Editing a minibinder against [Formate-C-acetyltransferase]-activating enzyme

The target is [Formate-C-acetyltransferase]-activating enzyme from Methanosarcinales, represented by this sequence: MSVNTPVVWNSNMYHSKEIAEILEGVVDVYLGDFKYGNDKCALEYSQVKNYMEVVQPNFEFAYKTAEILLLHLVLPGHLDCCTRPITEWVAGNIPQIRFNLMFQYRPCYRAMEYPDLGRQLTLEEETDAIDIVRGVGIEDLLI

The starting minibinder has this sequence: MNLSREEAIEFLLELQELARRVAEEVRGMSPEEREAVYRRGHEEEIRILARRLGRDPSEISDVFEGGFPHSQPFGELIFLR

Folding the sequences together gives this model.
Amino acid sequence: MSVNTPVVWNSNMYHSKEIAEILEGVVDVYLGDFKYGNDKCALEYSQVKNYMEVVQPNFEFAYKTAEILLLHLVLPGHLDCCTRPITEWVAGNIPQIRFNLMFQYRPCYRAMEYPDLGRQLTLEEETDAIDIVRGVGIEDLLI
Amino acid sequence: MNLSREEAIEFLLELQELARRVAEEVRGMSPEEREAVYRRGHEEEIRILARRLGRDPSEISDVFEGGFPHSQPFGELIFLR
């Protein structure tokens, strides 16, 4: 391992405090997914419990110790329950990260089982998502 | 925790390899079929943490609290040039 090689941690940020402490000694940049704005969506779509209570502290810890590129994939029909809460939380708690708002959602095998996830985003949803993120004053937005 | 950077990297690579093996094992399975594989993977993760940290497994934080999500692989270290 080269001592001078920058290290990136690419993950869903859903990890224990023990893992967070190990990462602190290593990671220069976190590429972290923040997928859901609430525990209900996270449980329904990814079958994880206590999602916000795990991921939010992990982003806060990363914010104090490294650089963050936060990745948020916009889901159809989920602007108010996911995109908005995520962006508002970021603006209020970790405002100086780079926020990558992504629109390339493509329905997969199980997505057809959910009312909204069986389709691609509409142009209106993409525009509305951009307006949400810009409206909270996130300074470093990557689209 | 008093791990050196090199020890921490080796530790994370061990966890990453576990995640890779779990991801490969569940390839082609339905979400319902994957649950037992993910549960065993999480239990192994806790054992690795316990061993590396010199703790009893019951002392390791279990964010899933005995259940198991159909979660993605743990994470990936990327070494930039």

Every structure and every effect on binding described here is a computer prediction, not a measurement.

The first design combines L15F, E32P, L49E and L53M and is computed to be strongly unfavorable relative to the start, which remains the incumbent. Binder Leu49 rested against target Ile19. Glutamate keeps that contact and hydrogen-bonds to target Ser16, but brings a negative charge close to target Glu18. This repulsion plausibly outweighs the added packing of binder Phe15 and Met53, although the edits are not separated.

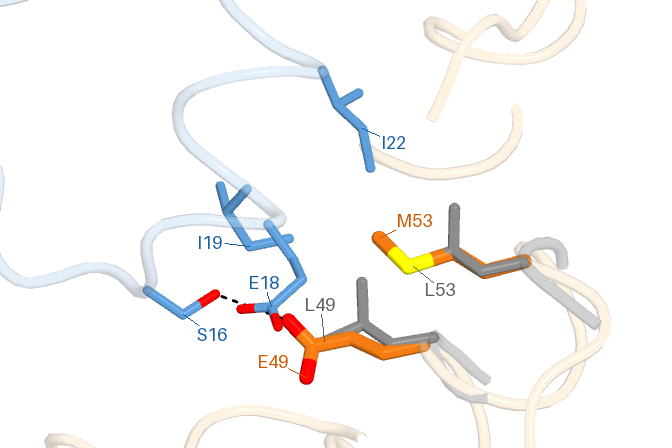
L49E and L53M near target Ser16, Glu18, Ile19 and Ile22, with old side chains gray, new ones orange and target residues blue. Here and below, any dashes link polar atoms that lie close in one sampled model; the text follows the consensus of the predictions, so the two can differ.

Together, L53F, S61G and F74Y are computed to be unfavorable. Binder Phe53 reaches target Ile22, but glycine at loop position 61 gives up serine's side-chain hydrogen bond to target Glu18 and its contact with Lys17. Tyrosine also loses the hold that binder Phe74 had on target Trp9 and Ile19. Either loss could contribute.

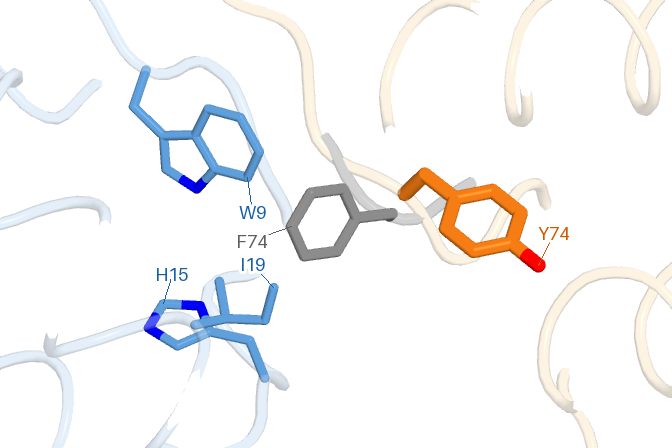
F74Y with target Trp9, His15 and Ile19.

The set Q72H, F74I, I78E and L80P is computed to be unfavorable, and the binder shifts. Binder Ile78 and Leu80 formed backbone hydrogen bonds with target Val8 and Pro6, and both bonds disappear. Proline has no amide hydrogen to donate, so it may disrupt this strand pairing. New contacts with target Val48, Lys35 and Cys108 apparently do not compensate.

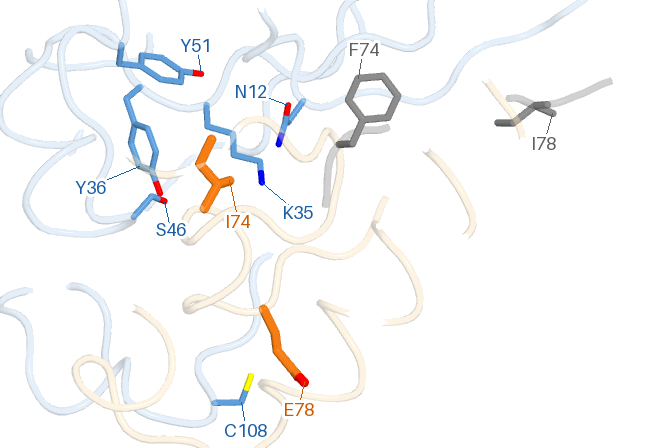
F74I and I78E near target Asn12, Lys35 and Cys108, with the old binder laid onto the new pose.

L77R alone is computed to be roughly neutral and is not kept. Binder Leu77 lay against target Trp9, whereas arginine finds no lasting partner. The binder moves and its first helix trades contacts, which may offset the loss.

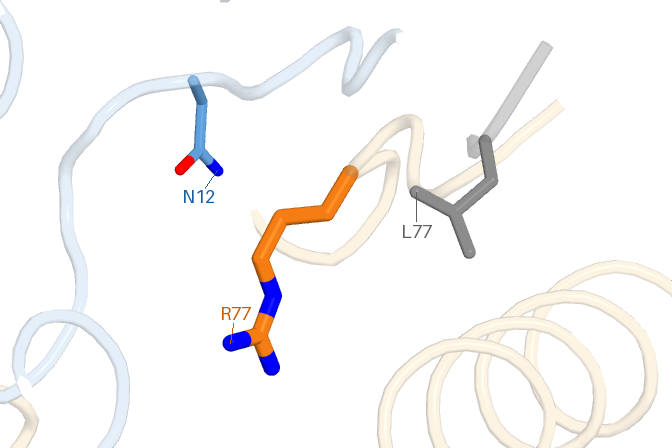
L77R near target Asn12, with the old binder laid onto the new pose.

The combination of A8K, G67A, Q72R and F74P is computed to be favorable and becomes the incumbent. In the binder's first helix, Ala8 only grazed the target. Lysine lays its long hydrocarbon stem against target Ile22 and Val26 and hydrogen-bonds to the backbone of Glu21 and Glu24. In the binder's loop, Ala67 meets target Gln47, while Arg72 gains a hydrogen bond to target Asn10 and a salt bridge with Asp33. Binder Pro74 surrenders the phenylalanine's packing, so gains elsewhere presumably cover that cost.

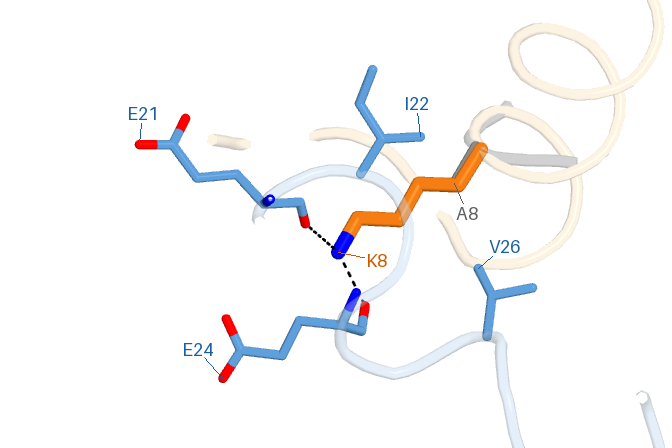
A8K with target Glu21, Ile22, Glu24 and Val26.

Adding F11V, H70Q and G75F is computed to be favorable, and all three are carried forward. At the start of the binder's strand, phenylalanine gives position 75 a broad surface against target Trp9 and Ser11, which glycine only skimmed. Binder Leu77 and Ile78 also gain packing along the target's strand. Binder Val11 preserves the contact with target Ile22, and Gln70, like the histidine, makes little contact here. The ring is an attractive but unisolated explanation.

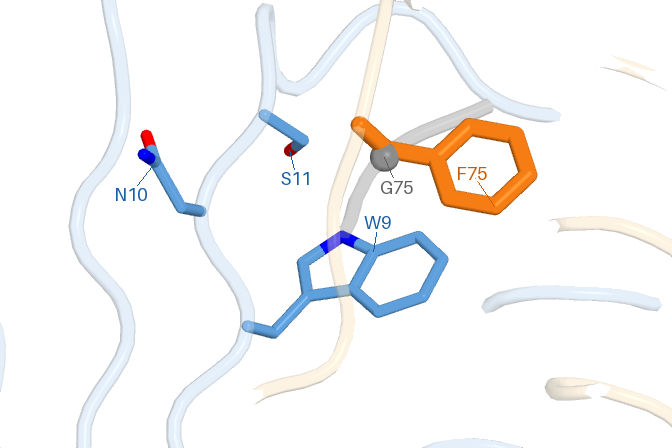
G75F with target Trp9, Asn10 and Ser11.

With V63F, F64R and F75G, the computed effect is about neutral, so the incumbent stands. Binder Phe63 keeps valine's contacts with target Tyr14, His15, Ser16 and Val54 and adds a backbone hydrogen bond to Asn50, while binder Arg64 stays peripheral. Gains around this loop may balance the packing lost at position 75, whose ring is evidently dispensable in this combination.

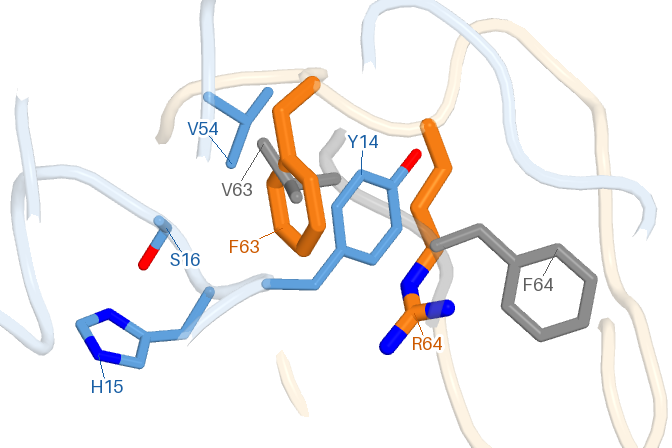
V63F and F64R with target Tyr14, His15, Ser16 and Val54.

S71D is computed to make little difference and is set aside. Neither serine nor aspartate at this binder loop position engages the target steadily, which probably explains why the charge is tolerated.

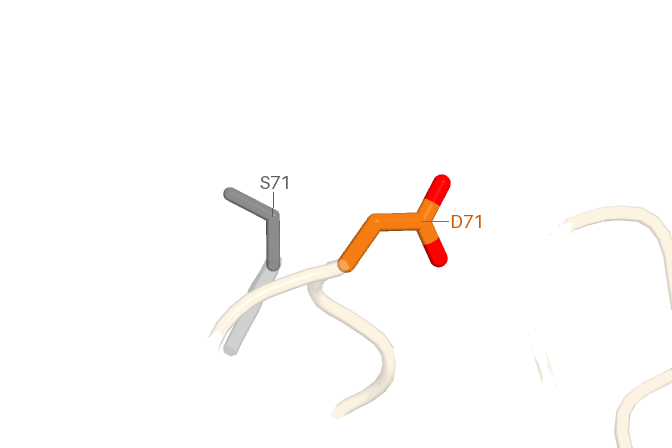
S71D, with no target residue close enough to be drawn.

The design carrying P31K, E65G, I78V and L80Q is computed to be level with the incumbent and is not adopted. The first two edits give up packing with target Arg110 and Tyr14. Binder Val78 and Gln80, however, preserve the backbone hydrogen bonds to target Val8 and Pro6. This suggests that side chains here can vary while the strands stay paired.

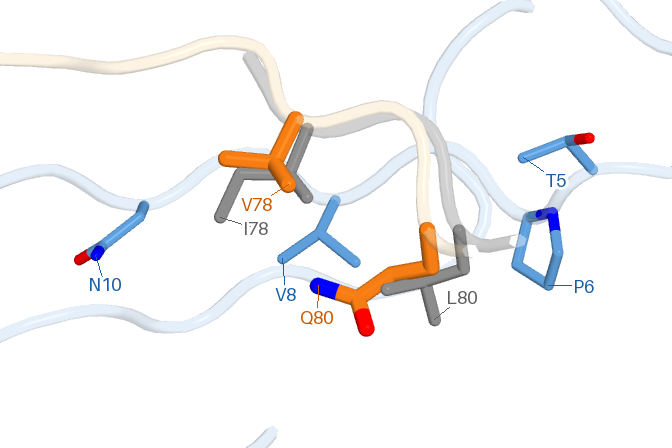
L80Q and I78V with target Thr5, Pro6, Val8 and Asn10.

For E76D, the computed effect is negligible, and glutamate stays. This binder strand residue bonds to target Asn10 through its backbone, and shortening the acidic side chain leaves that bond intact.

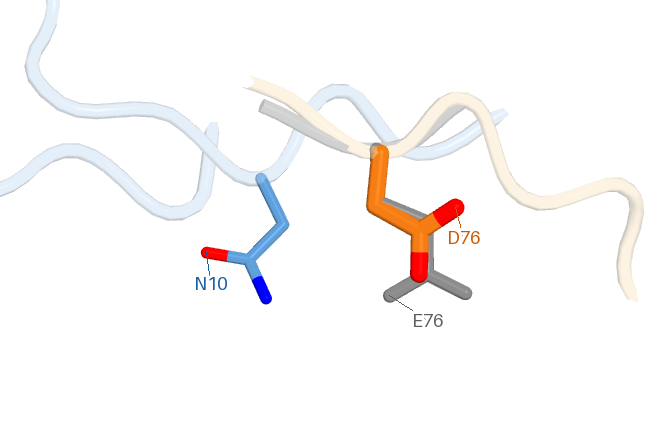
E76D with target Asn10.

V63E, P69L, F75Q and L77V are jointly computed to be unfavorable, with a shift in pose. Glutamate at binder position 63 abandons most of valine's contacts, perhaps because a charge sits poorly between target Tyr14 and Val54. The shorter binder Val77 keeps target Trp9 but no longer reaches Val7. Binder Gln75 retains its packing and adds a hydrogen bond to target Asn12, apparently too little to compensate.

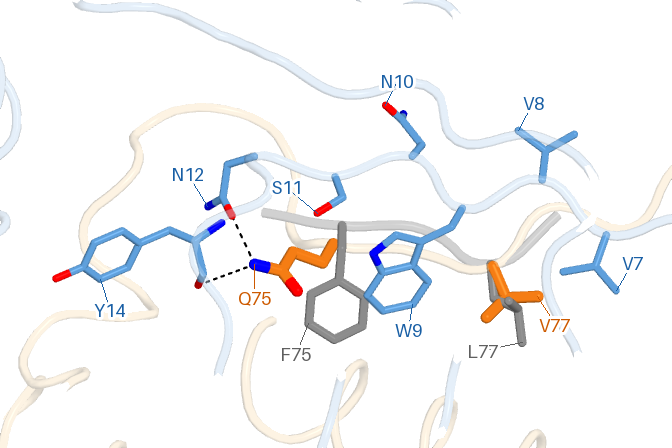
F75Q and L77V along target Val7, Trp9, Ser11 and Asn12.

A design with R55H, V63Q, R72L and F79H is computed to be unfavorable and sits differently on the target. Histidine loses the salt bridge from binder Arg55 to target Glu18, and binder Gln63 retains only a glancing contact with target Val54. Binder His79 trades target Thr5 and Val7 for Pro6, and the strand bond to target Asn10 disappears. Binder Arg72 already lacks a steady partner in the incumbent, so the other edits seem likelier causes.

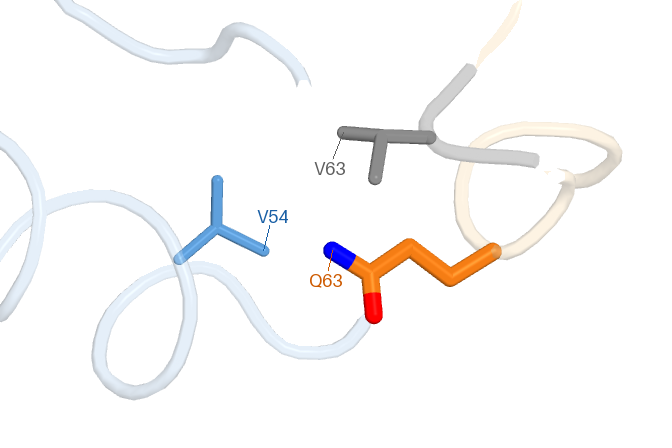
V63Q near target Val54, with the old binder laid onto the new pose.

The edits I60Y, F75L and R81L are computed to be unfavorable as a group. Binder Tyr60 still meets target Glu18, Leu75 still covers target Trp9 and Ser11, and Arg81 had little contact to lose. These local contacts do not explain the result, but the binder shifts and its Ser61 loses the side-chain hydrogen bond to target Glu18.

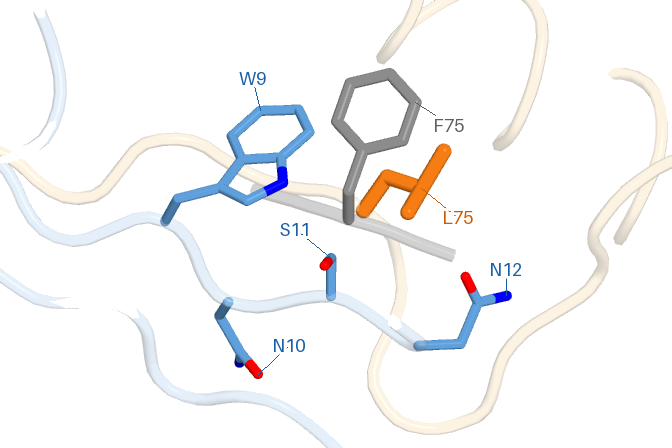
F75L with target Trp9, Asn10, Ser11 and Asn12.

Combining L53M, I60L, E76L and F79Y is computed to be unfavorable. Binder Met53 and Leu60 both stay against target Glu18, but the strand loosens. Binder Leu76 loses the backbone bond to target Asn10, and Tyr79 loses phenylalanine's packing with target Thr5 and Val7. An added hydroxyl may be awkward in that largely nonpolar spot.

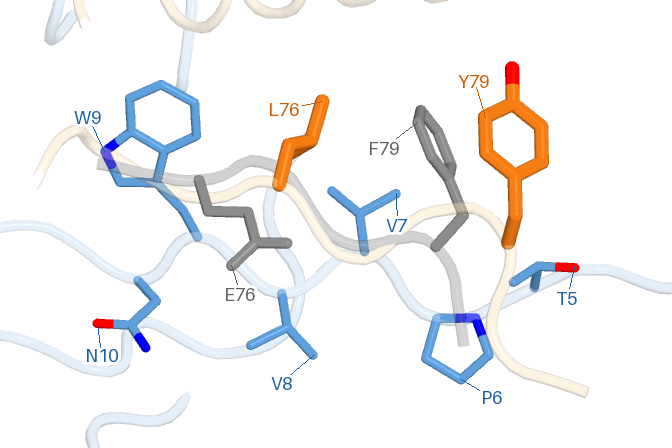
F79Y and E76L along target Thr5, Val7, Trp9 and Asn10.

On its own, F64G is computed to be favorable, giving a new incumbent. Binder Phe64 only brushed target Tyr14 and Val48. With the ring gone, the backbones of binder Val63 and Ala67 hydrogen-bond to target Tyr14 and Asn12, respectively, and Ala67 settles against Tyr14, although some packing is lost elsewhere. Glycine's flexibility probably lets the loop adopt a better-fitting shape.

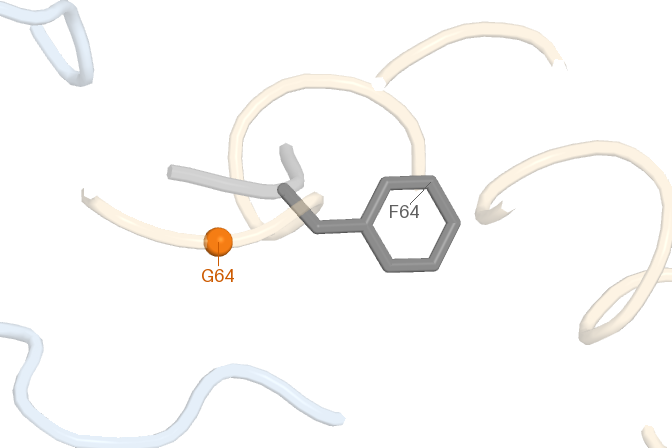
F64G, with no target residue close enough to be drawn.

R55Y, S61N and A67I together are computed to be strongly unfavorable. Target Glu18 loses both the salt bridge from binder Arg55 and the side-chain hydrogen bond from Ser61. Isoleucine at binder position 67 forfeits alanine's contacts with target Asn12 and Tyr14, and nearby binder Gln70 releases target Asn12, Lys35 and Val48, which it holds in the incumbent. Damage at two sites may account for the size of the effect.

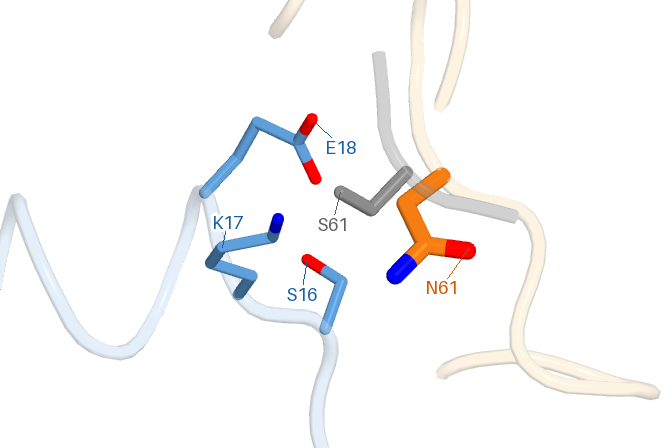
S61N with target Ser16, Lys17 and Glu18.

The single edit S71Y is computed to be unfavorable. In the present incumbent, binder Ser71 hydrogen-bonds to target Asn12. Tyrosine makes no stable contact, and binder Gln70 again loses its partners. A position that accepted aspartate before F64G now seems to belong to a loop arrangement that cannot accommodate a large ring.

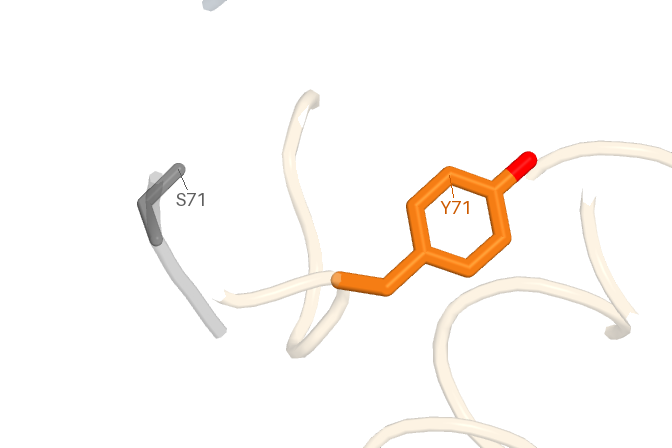
S71Y, with the old binder laid onto the new pose and no target residue close enough to be drawn.

A67V is computed to be unfavorable. Binder residue 67 leaves target Asn12 and Tyr14 for a backbone bond with Ser46 and contacts with Gln47 and Tyr109, and binder Gln70 is dislodged. As with isoleucine, a branched side chain appears to prevent the fit that alanine allows.

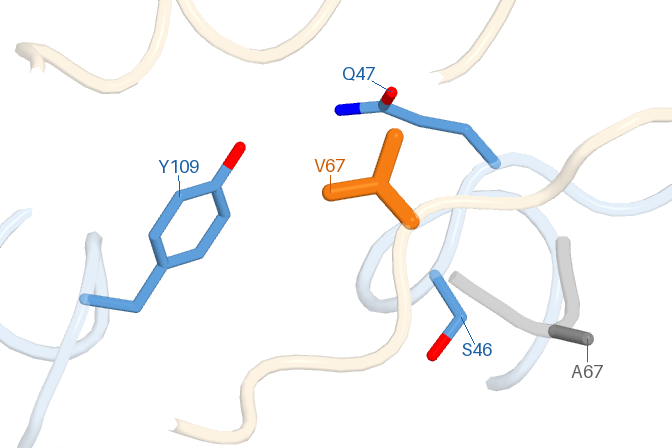
A67V with target Ser46, Gln47 and Tyr109.

By itself, L53M is computed to be essentially neutral and is not retained. In the binder's second helix, methionine keeps leucine's contact with target Glu18 and also reaches Ile22, with no evident benefit. It is therefore an unlikely cause of the earlier unfavorable results that included it.

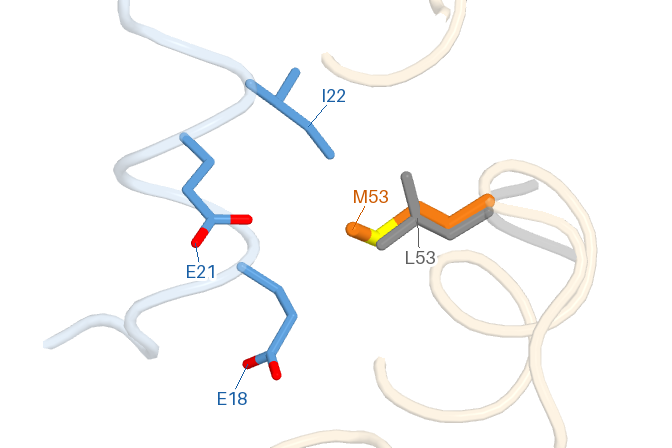
L53M with target Glu18, Glu21 and Ile22.

The best design overall carries A8K, F11V, F64G, G67A, H70Q, Q72R, F74P and G75F. It is computed to be far more favorable than the start, and its interface is predicted with confidence. Its sequence is: MNLSREEKIEVLLELQELARRVAEEVRGMSPEEREAVYRRGHEEEIRILARRLGRDPSEISDVGEGAFPQSRPPFELIFLR

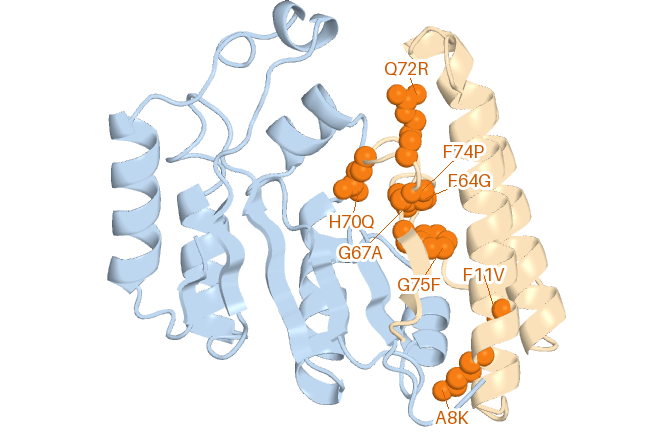
The whole final complex, with the target pale blue, the binder pale orange and side chains that differ from the start as orange spheres.

The predictions favor a binder that pairs its strand with the target's, through backbone bonds from binder positions 76, 78 and 80 to target Asn10, Val8 and Pro6. Conservative or polar replacements can be tolerated while those bonds survive. The intervening binder Phe75, Leu77 and Phe79 cover target Trp9, Val7 and Thr5, although positions 75 and 77 show some latitude. Proline at 80 and histidine or tyrosine at 79 appear only in unfavorable designs.

Target Ile19, Ile22, Leu23 and Val26 suit nonpolar side chains from the binder's helices, including Leu12 and Leu49, with Lys8 adding hydrogen bonds at the edge. Target Glu18 appears best served by binder Arg55 and Ser61, with no acidic residue at nearby position 49.

Around target Asn12 and Tyr14, the predictions favor a nonpolar residue at binder position 63 and small ones at 64, 67 and 71, namely glycine, alanine and serine, leaving Gln70 able to reach the target. Branching at 67 and a bulky ring at 71 are best avoided.